Nanobody substitutions against the mutator MutT protein of Lactobacillaceae

The surface this nanobody covered on the Lactobacillaceae mutator MutT protein combined an aromatic-lined pocket, a strand with its adjoining turn, and neighboring loops. All structures and binding effects described here were computed, not measured.

Target sequence: MKKDYIQDLRQKVGHAPLILNFAGGILVNEKNEILLQKRSDFNSWGLPGGAMEFGESAEDACVREFREETGLKVKVESLLGVSTDFIQHYPNGDVAQAVVIEFIVELVGKTNQSISSETLDLEYFAQDNLPRIFNRQHLKFINHYFSKNYPFFK

Starting nanobody: QVQLVESGGGLVQAGGSLRLSCAASGYTGGTDLMGWFRQAPGKEREGVAAMYSDDGSTLYADSVKGRFTISRDKGKNTVYLQMDSLKPEDTATYYCAAIAEYYGGKPVYQWGQGTQVTVSS

Structure prediction before any mutation:
């Protein structure tokens, strides 16, 4: 059963403003194409990642989220960037400031687990063929990667 | 928080058209998408069409492409769904939604009460 730190916290504090920490990463293949995962609702895409849980480092959270969301084992190669000042109001009344740590990650060895053509939720994309990215902050980090403007901080 | 009120549902013959409206009130400044979902009895709710709040670009389910058009009144927080060439399988309760997500992809929805669309053969 997957933990949901945000849901647990919202049950305790309601819609109060929160500072939340997120970690994720960019994984590329030999063609410098980035791995994205598809949202189920509208065929839009995003980077693997999620909220840090209590007791995790950002590196631990990135590795865990890759395993949980993609089935891939990755290791952190380097820091892509940190973004700390994004505040969002949500339609249900929630308010959060996102502290985001994004990494460049590397696939661990030659695993048996690969993205097959039958897996509709994962695909590699070239810079010039990116699909619609649901979250604008994901797009910012993707752009930093392809323009080689890293590490980024704000 | 956002409040959403749908209207425009009804009974229509196959091949006909309907236009749904969704009026949003309250604070909407954190919404990434506004859009339409539908749910037929005994089936899961599915996305139909959505529009990004920032640039107005659109998304459609494959089952409705070319038949349904989402649009927005630029001066108001109202989103429309024009449904043309309706089929009996389009029969469902249609829900307006305001959608955002946390950075990690966890969605946050605010829903309307729904409006019924029934397409007779």
């Amino acid at each position: 059963m997957k933990k949901d730190y945000i849901q647990d916290l919202r049950q305790k504090v309601g819609h109060a403003p929160l500072i939340l920490n997120f970690a994720g990463g960019i994984l590329v293949n030999e063609k410098n194409e980035i791995l994205l995962q598809k949202r189920s609702d509208f065929n839009s895409w995003g980077l693997p990642g999620g909220a840090m849980e209590f007791g995790e480092s950002a590196e631990d959270a990135c590795v865990r989220e890759f395993r949980e969301e993609t089935g891939l084992k990755v290791k952190v190669e380097s820091l892509l960037g940190v973004s700390t000042d994004f505040i969002q109001h949500y339609p249900n009344g929630d308010v959060a400031q996102a502290v985001v740590i994004e990494f460049i990650v590397e696939l661990v060895g030659k695993t048996n687990q690969s993205i097959s053509s039958e897996t509709l939720d994962l695909e590699y994309f070239a810079q010039d063929n990116l699909p619609r990215i649901f979250n604008r902050q994901h797009l910012k980090f993707i752009n930093h990667y392809f323009s080689k403007n890293y590490p980024f901080f704000k | 928080q956002v409040q959403l009120v749908e209207s425009g549902g009804g009974l229509v013959q196959a091949g006909g058209s309907l236009r749904l409206s969704c009026a949003a009130s309250g604070y909407t400044g954190g919404t990434d998408l506004m859009g339409w979902f539908r749910q037929a009895p005994g089936k899961e709710r599915e996305g139909v069409a959505a529009m990004y709040s920032d640039d107005g670009s659109t998304l459609y389910a494959d089952s409705v492409k070319g038949r349904f058009t989402i649009s927005r009144d630029k001066g108001k927080n109202t989103v429309y769904l024009q449904m043309d060439s309706l089929k009996p399988e389009d029969t469902a309760t249609y829900y307006c939604a305001a959608i955002a997500e946390y950075y990690g992809g966890k969605p946050v929805y605010q829903w309307g009460q729904g409006t019924q669309v029934t397409v007779s053969s």

Numbering is sequential along each chain, without an antibody scheme. The best design at each point, called the parent, was the basis and comparison for the next trial.

Trial 1. G30->S, E101->D and Y103->I sharply lowered predicted affinity. In the parent, CDR3's Y103 lay among target F22, V100, H138 and F141 and hydrogen-bonded to target E102. Isoleucine lacks both ring and hydroxyl, a plausible cause, though the variant could not be placed reliably.

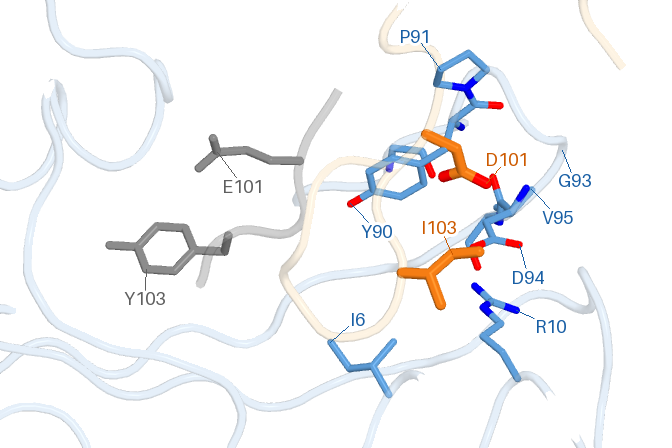
Y103->I and E101->D overlaid on the parent's pose near target Q88, Y90 and P91, with old side chains gray, new ones orange and target residues blue. These views use one predicted model apiece and draw its polar contacts as dashes; a bond that most other predictions lack is treated as absent in the text.

Trial 2. With G30->R, A98->P and Y103->T, the nanobody ended up a much weaker predicted binder. No dependable pose emerged. Threonine has a hydroxyl but probably lacked tyrosine's reach, and proline may have distorted the base of CDR3, where A98 met target P91.

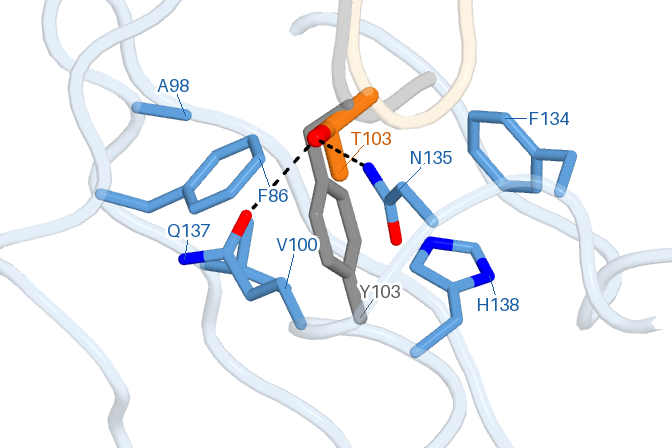
Y103->T with target V100, Q137 and H138.

Trial 3. The L33->Y, I99->F and Y109->F variant was likely looser than the parent. CDR1's residue 33 traded target F134 for F42 and a hydrogen bond to S44, and binder F99 also met F42. However, binder Y103 shifted, losing target Q137 and a hydrogen bond to H138 while gaining other contacts. The exchange did not clearly explain the decline.

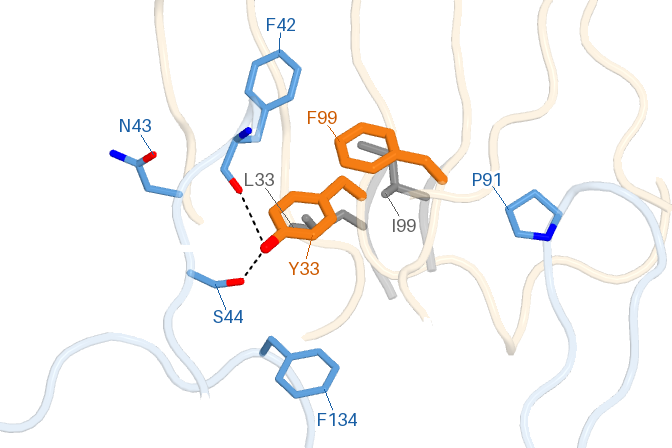
L33->Y and I99->F with target F42, S44 and F134.

Trial 4. The predicted effect of G30->N, V108->I and Y109->N was favorable. CDR3's I108 kept valine's contacts with target Y90 and N92 and added P91, suggesting that the extra carbon fitted the turn better. Binder N30 retained the backbone hydrogen bond to target Q88, and N109 remained peripheral. Binder Y103 gained hydrogen bonds to the target backbone at L47 and P48 but lost the one to H138. No substitution could be credited alone, and this variant became the parent.

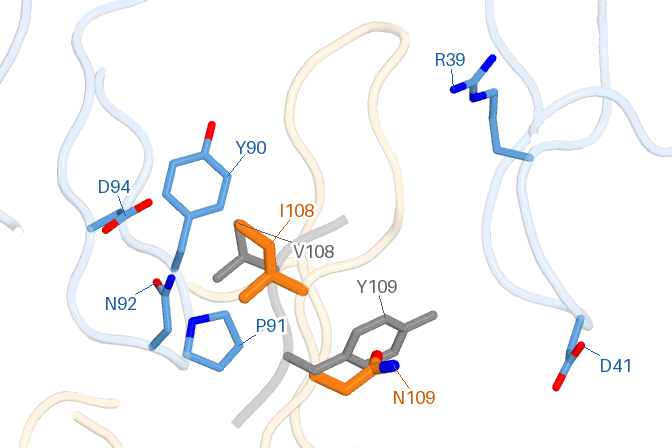
V108->I and Y109->N with target Y90, P91 and N92.

Trial 5. Given Y52->I, D55->S and Y102->R, the nanobody was expected to bind far worse. Its placement was uncertain. The parent's Y102 had rested against target I6, L20, F22 and Y90 and hydrogen-bonded to R10 and D94, a partly hydrophobic site that arginine probably suited poorly. Serine also removed the charge behind CDR2's D55 salt bridge with target R132.

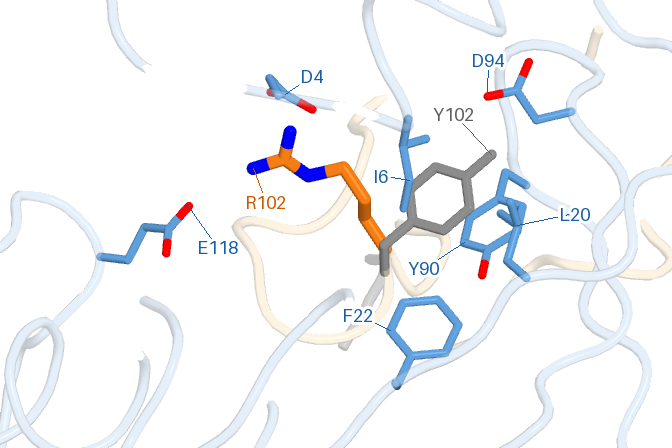
Y102->R overlaid on the parent's pose with target I6, L20, F22 and Y90.

Trial 6. I99->V, Y103->H and G104->N greatly reduced predicted affinity. Binder H103 still touched target F22 and hydrogen-bonded to N135 and Q137, but lost V100, H138 and the bonds to L47, P48 and E102. Binder positions 99 and 104 stayed marginal, which suggested that a smaller, more polar ring could not replace tyrosine.

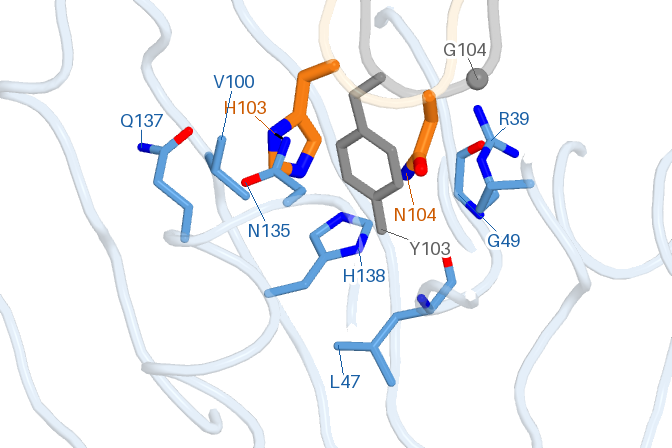
Y103->H and G104->N with target L47, V100, N135 and Q137.

Trial 7. Swapping in Y52->F, E101->A and I108->V left a far weaker predicted binder. The model gave no trustworthy pose. Alanine shortened the side chain that had met target F134, valine reversed the earlier extension toward target P91, and residue 52 lost its hydroxyl near target R132. Their effects could not be separated.

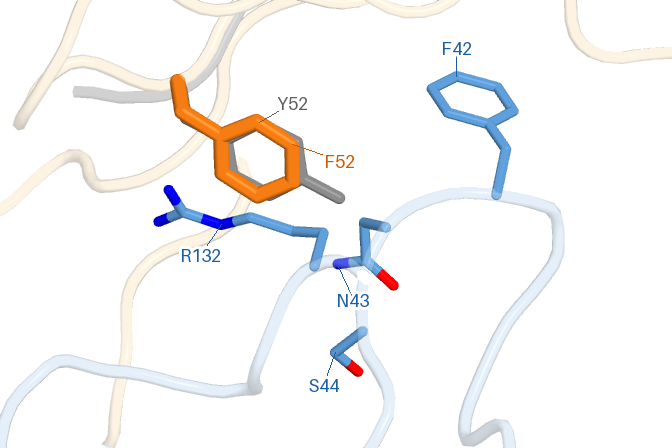
Y52->F overlaid on the parent's pose with target F42, S44 and R132.

Trial 8. The L33->N, G105->K and I108->R variant was predicted to be much looser than the parent. It found no settled position on the target. Binder G105 had made a backbone hydrogen bond to target R39, so lysine may have brought like charges together. Arginine also replaced the compact hydrophobic group against target Y90 and P91.

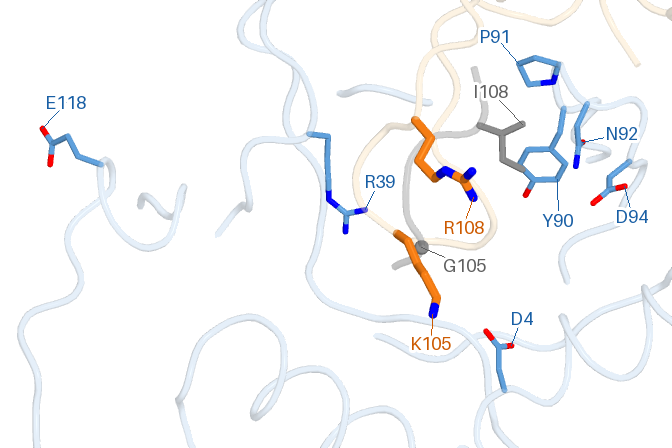
I108->R and G105->K with target R39, Y90 and P91.

Trial 9. Y27->F, Y52->F and N109->S had a favorable modelled effect on binding. CDR2's F52 kept target R132 and added contact with S44, while binder F27 had no stable partner and S109 only grazed target P91. The ring at 52 apparently sufficed without a hydroxyl, making it a less likely culprit in trial 7. This variant became the parent, with all three substitutions carried forward.

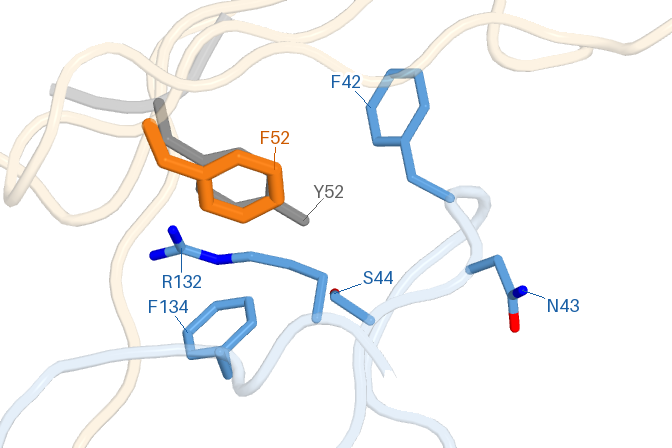
Y52->F with target F42, S44 and R132.

Trial 10. With T28->D, N30->A and L33->S, the nanobody was expected to bind worse. In CDR1, D28 kept a hydrogen bond to target H89 but lost the backbone one, A30 lost the bond to target Q88, and T31 left target Y90 and P91. The loop appeared to have loosened from the strand.

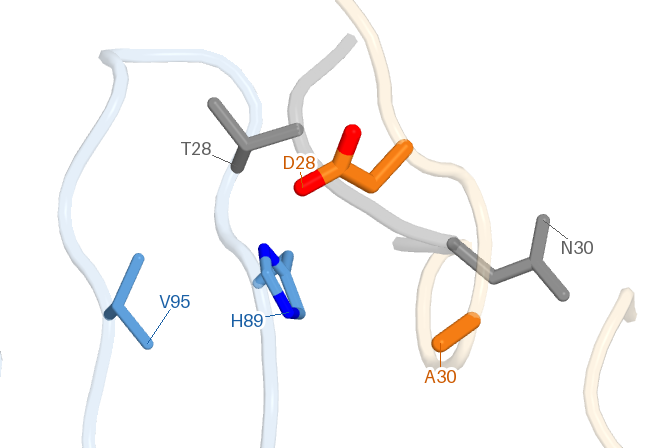
T28->D and N30->A with target H89 and V95.

Trial 11. T31->V, A50->P and I108->T cut predicted affinity steeply. The binding geometry was unresolved. Proline may have disturbed the binder strand where A50 met target F42, while the other substitutions altered the polarity of side chains facing target Y90 and P91.

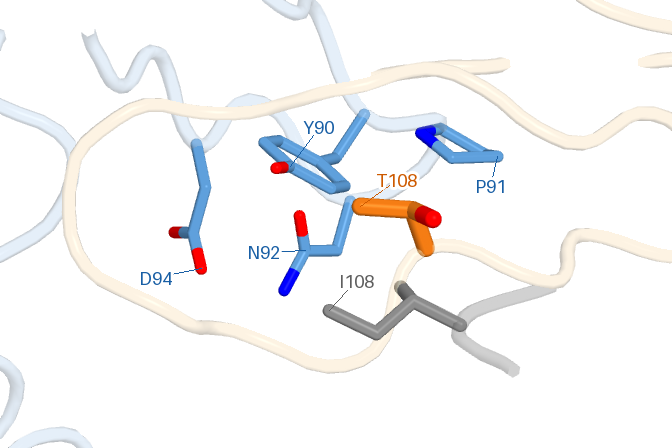
I108->T overlaid on the parent's pose with target Y90, P91 and N92.

Trial 12. Introducing Y102->R, I108->R and S109->A produced a much weaker predicted binder. Both arginines retained only target Y90. Position 102 lost its other hydrophobic partners and its hydrogen bonds to target R10 and D94, while 108 lost target P91 and N92. Flexible, charged side chains apparently fitted neither site.

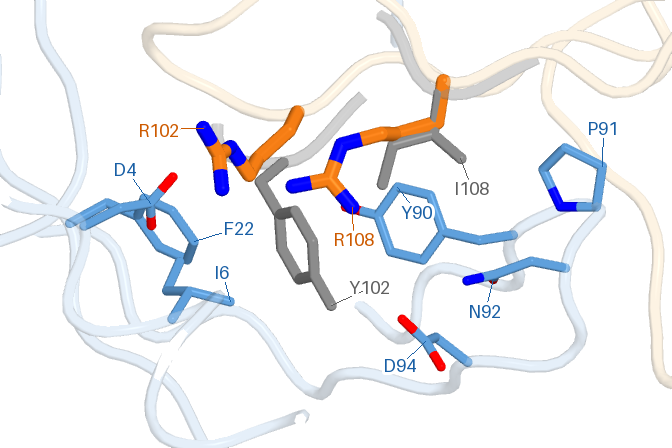
Y102->R and I108->R with target F22, Y90, P91 and D94.

Trial 13. The D32->W, D54->N and A98->L variant was likely looser than the parent. Binder W32 left target F134 and N135 for H89, and neighboring N30 and T31 lost their contacts. Neutral N54 gave up CDR2's salt bridge to target R132, while L98 still met target P91. Displacement of CDR1 and the lost charge were both plausible causes.

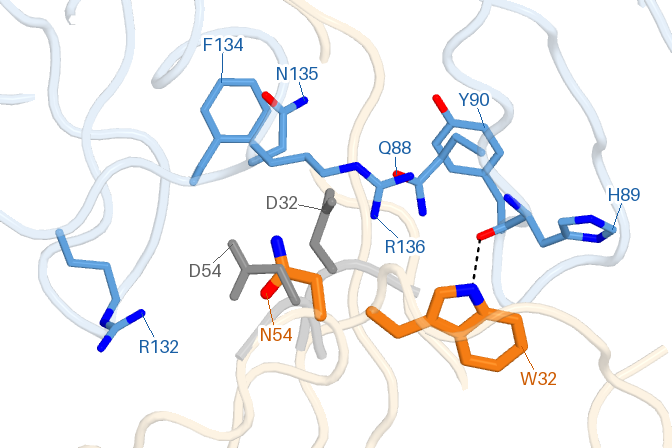
D54->N and D32->W with target H89, R132, F134 and N135.

Trial 14. The computed effect of N30->G, L33->A and E101->G was strongly unfavorable. No credible complex was obtained. In this parent, CDR3's E101 formed a salt bridge with target R39 and lay against F134, and glycine could do neither. Glycine at binder position 30 had bonded to target Q88 in the starting design, so it was a weaker suspect.

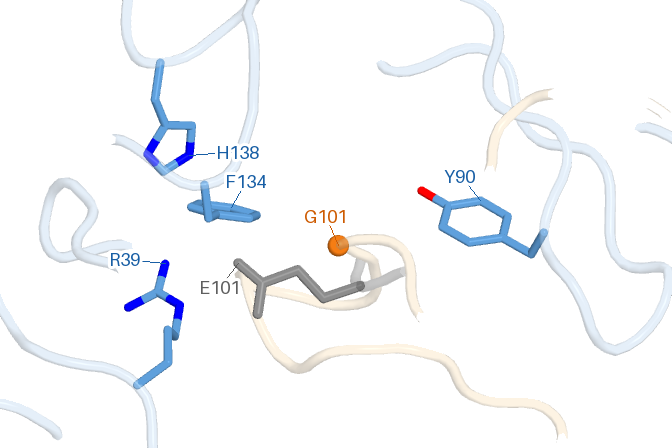
E101->G with target R39, Y90 and F134.

Trial 15. Given A50->T, L59->W and I108->V, the nanobody was expected to bind far worse. The pose moved: binder position 50 lost target F42, 59 lost N43 and R132, and 108 lost Y90. The larger CDR2 side chains may have crowded the target loop around F42.

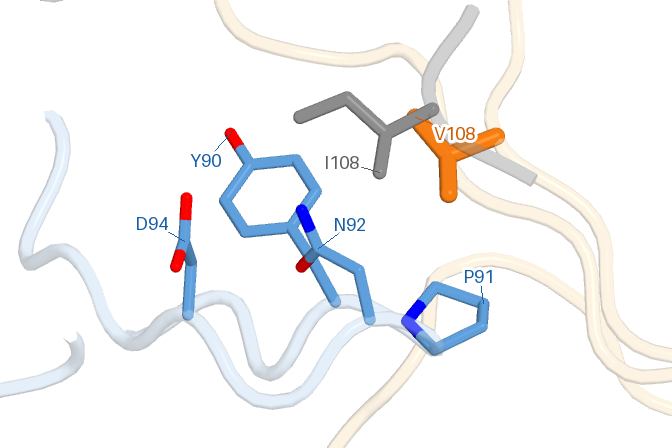
I108->V with target Y90, P91 and N92.

Trial 16. G29->L, D32->A and Y102->S lowered predicted affinity substantially. Binder S102 made only glancing contacts, probably leaving the tyrosine's site unfilled. In CDR1, L29 lost the backbone hydrogen bond to target H89, and A32 lost target F134 and N135. The binder's N-terminus also left target P91 and N92.

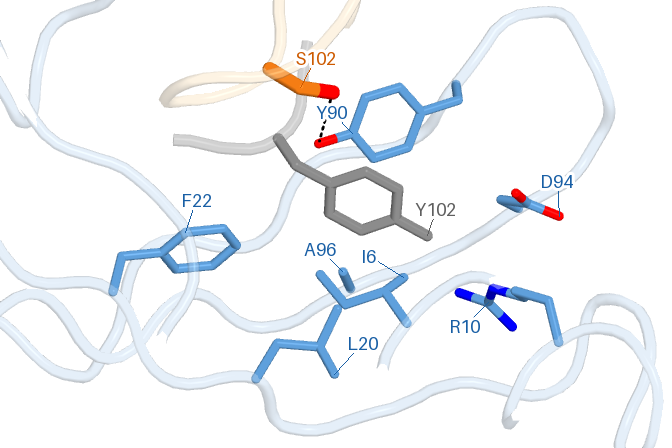
Y102->S with target I6, R10, F22 and D94.

The best design overall came from trial 9. It differed from the start by Y27->F, G30->N, Y52->F, V108->I and Y109->S, with better predicted binding and a confidently modelled interface.

Final nanobody: QVQLVESGGGLVQAGGSLRLSCAASGFTGNTDLMGWFRQAPGKEREGVAAMFSDDGSTLYADSVKGRFTISRDKGKNTVYLQMDSLKPEDTATYYCAAIAEYYGGKPISQWGQGTQVTVSS

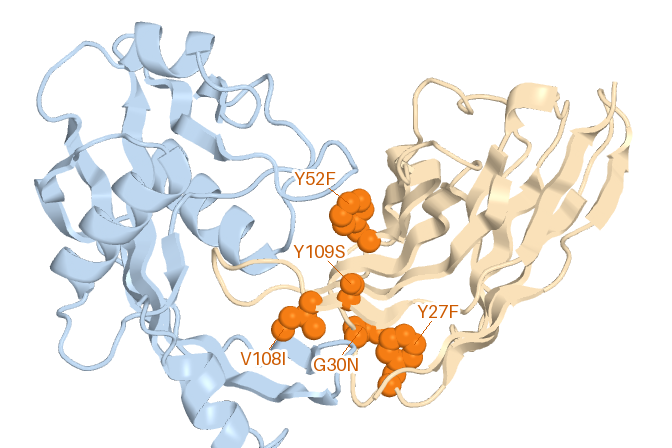
The final complex, with the target pale blue, the binder pale orange and side chains that differ from the start as orange spheres.

The predictions favored two CDR3 tyrosines as the core of the interface. Binder Y102 covered target I6, L20, F22 and Y90 while bonding to R10 and D94, and binder Y103 lay among target F22, V100, H138 and F141 while bonding to E102. Every variant replacing either fared far worse, although always with other substitutions present.

Around that core, the predictions favored binder isoleucine at 108 against the target's Y90 to N92 stretch, glutamate at 101 near target R39 and F134, and an aromatic ring at 52 with aspartates at 54 and 55 around target R132. They also favored keeping CDR1's backbone against target Q88 and H89, with binder D32 beside target F134 and N135. The changes they argued against were arginine at binder positions 102 or 108, shorter side chains at 101 to 103, loss of the acids facing target arginines, and proline or extra bulk at binder position 50 beside target F42.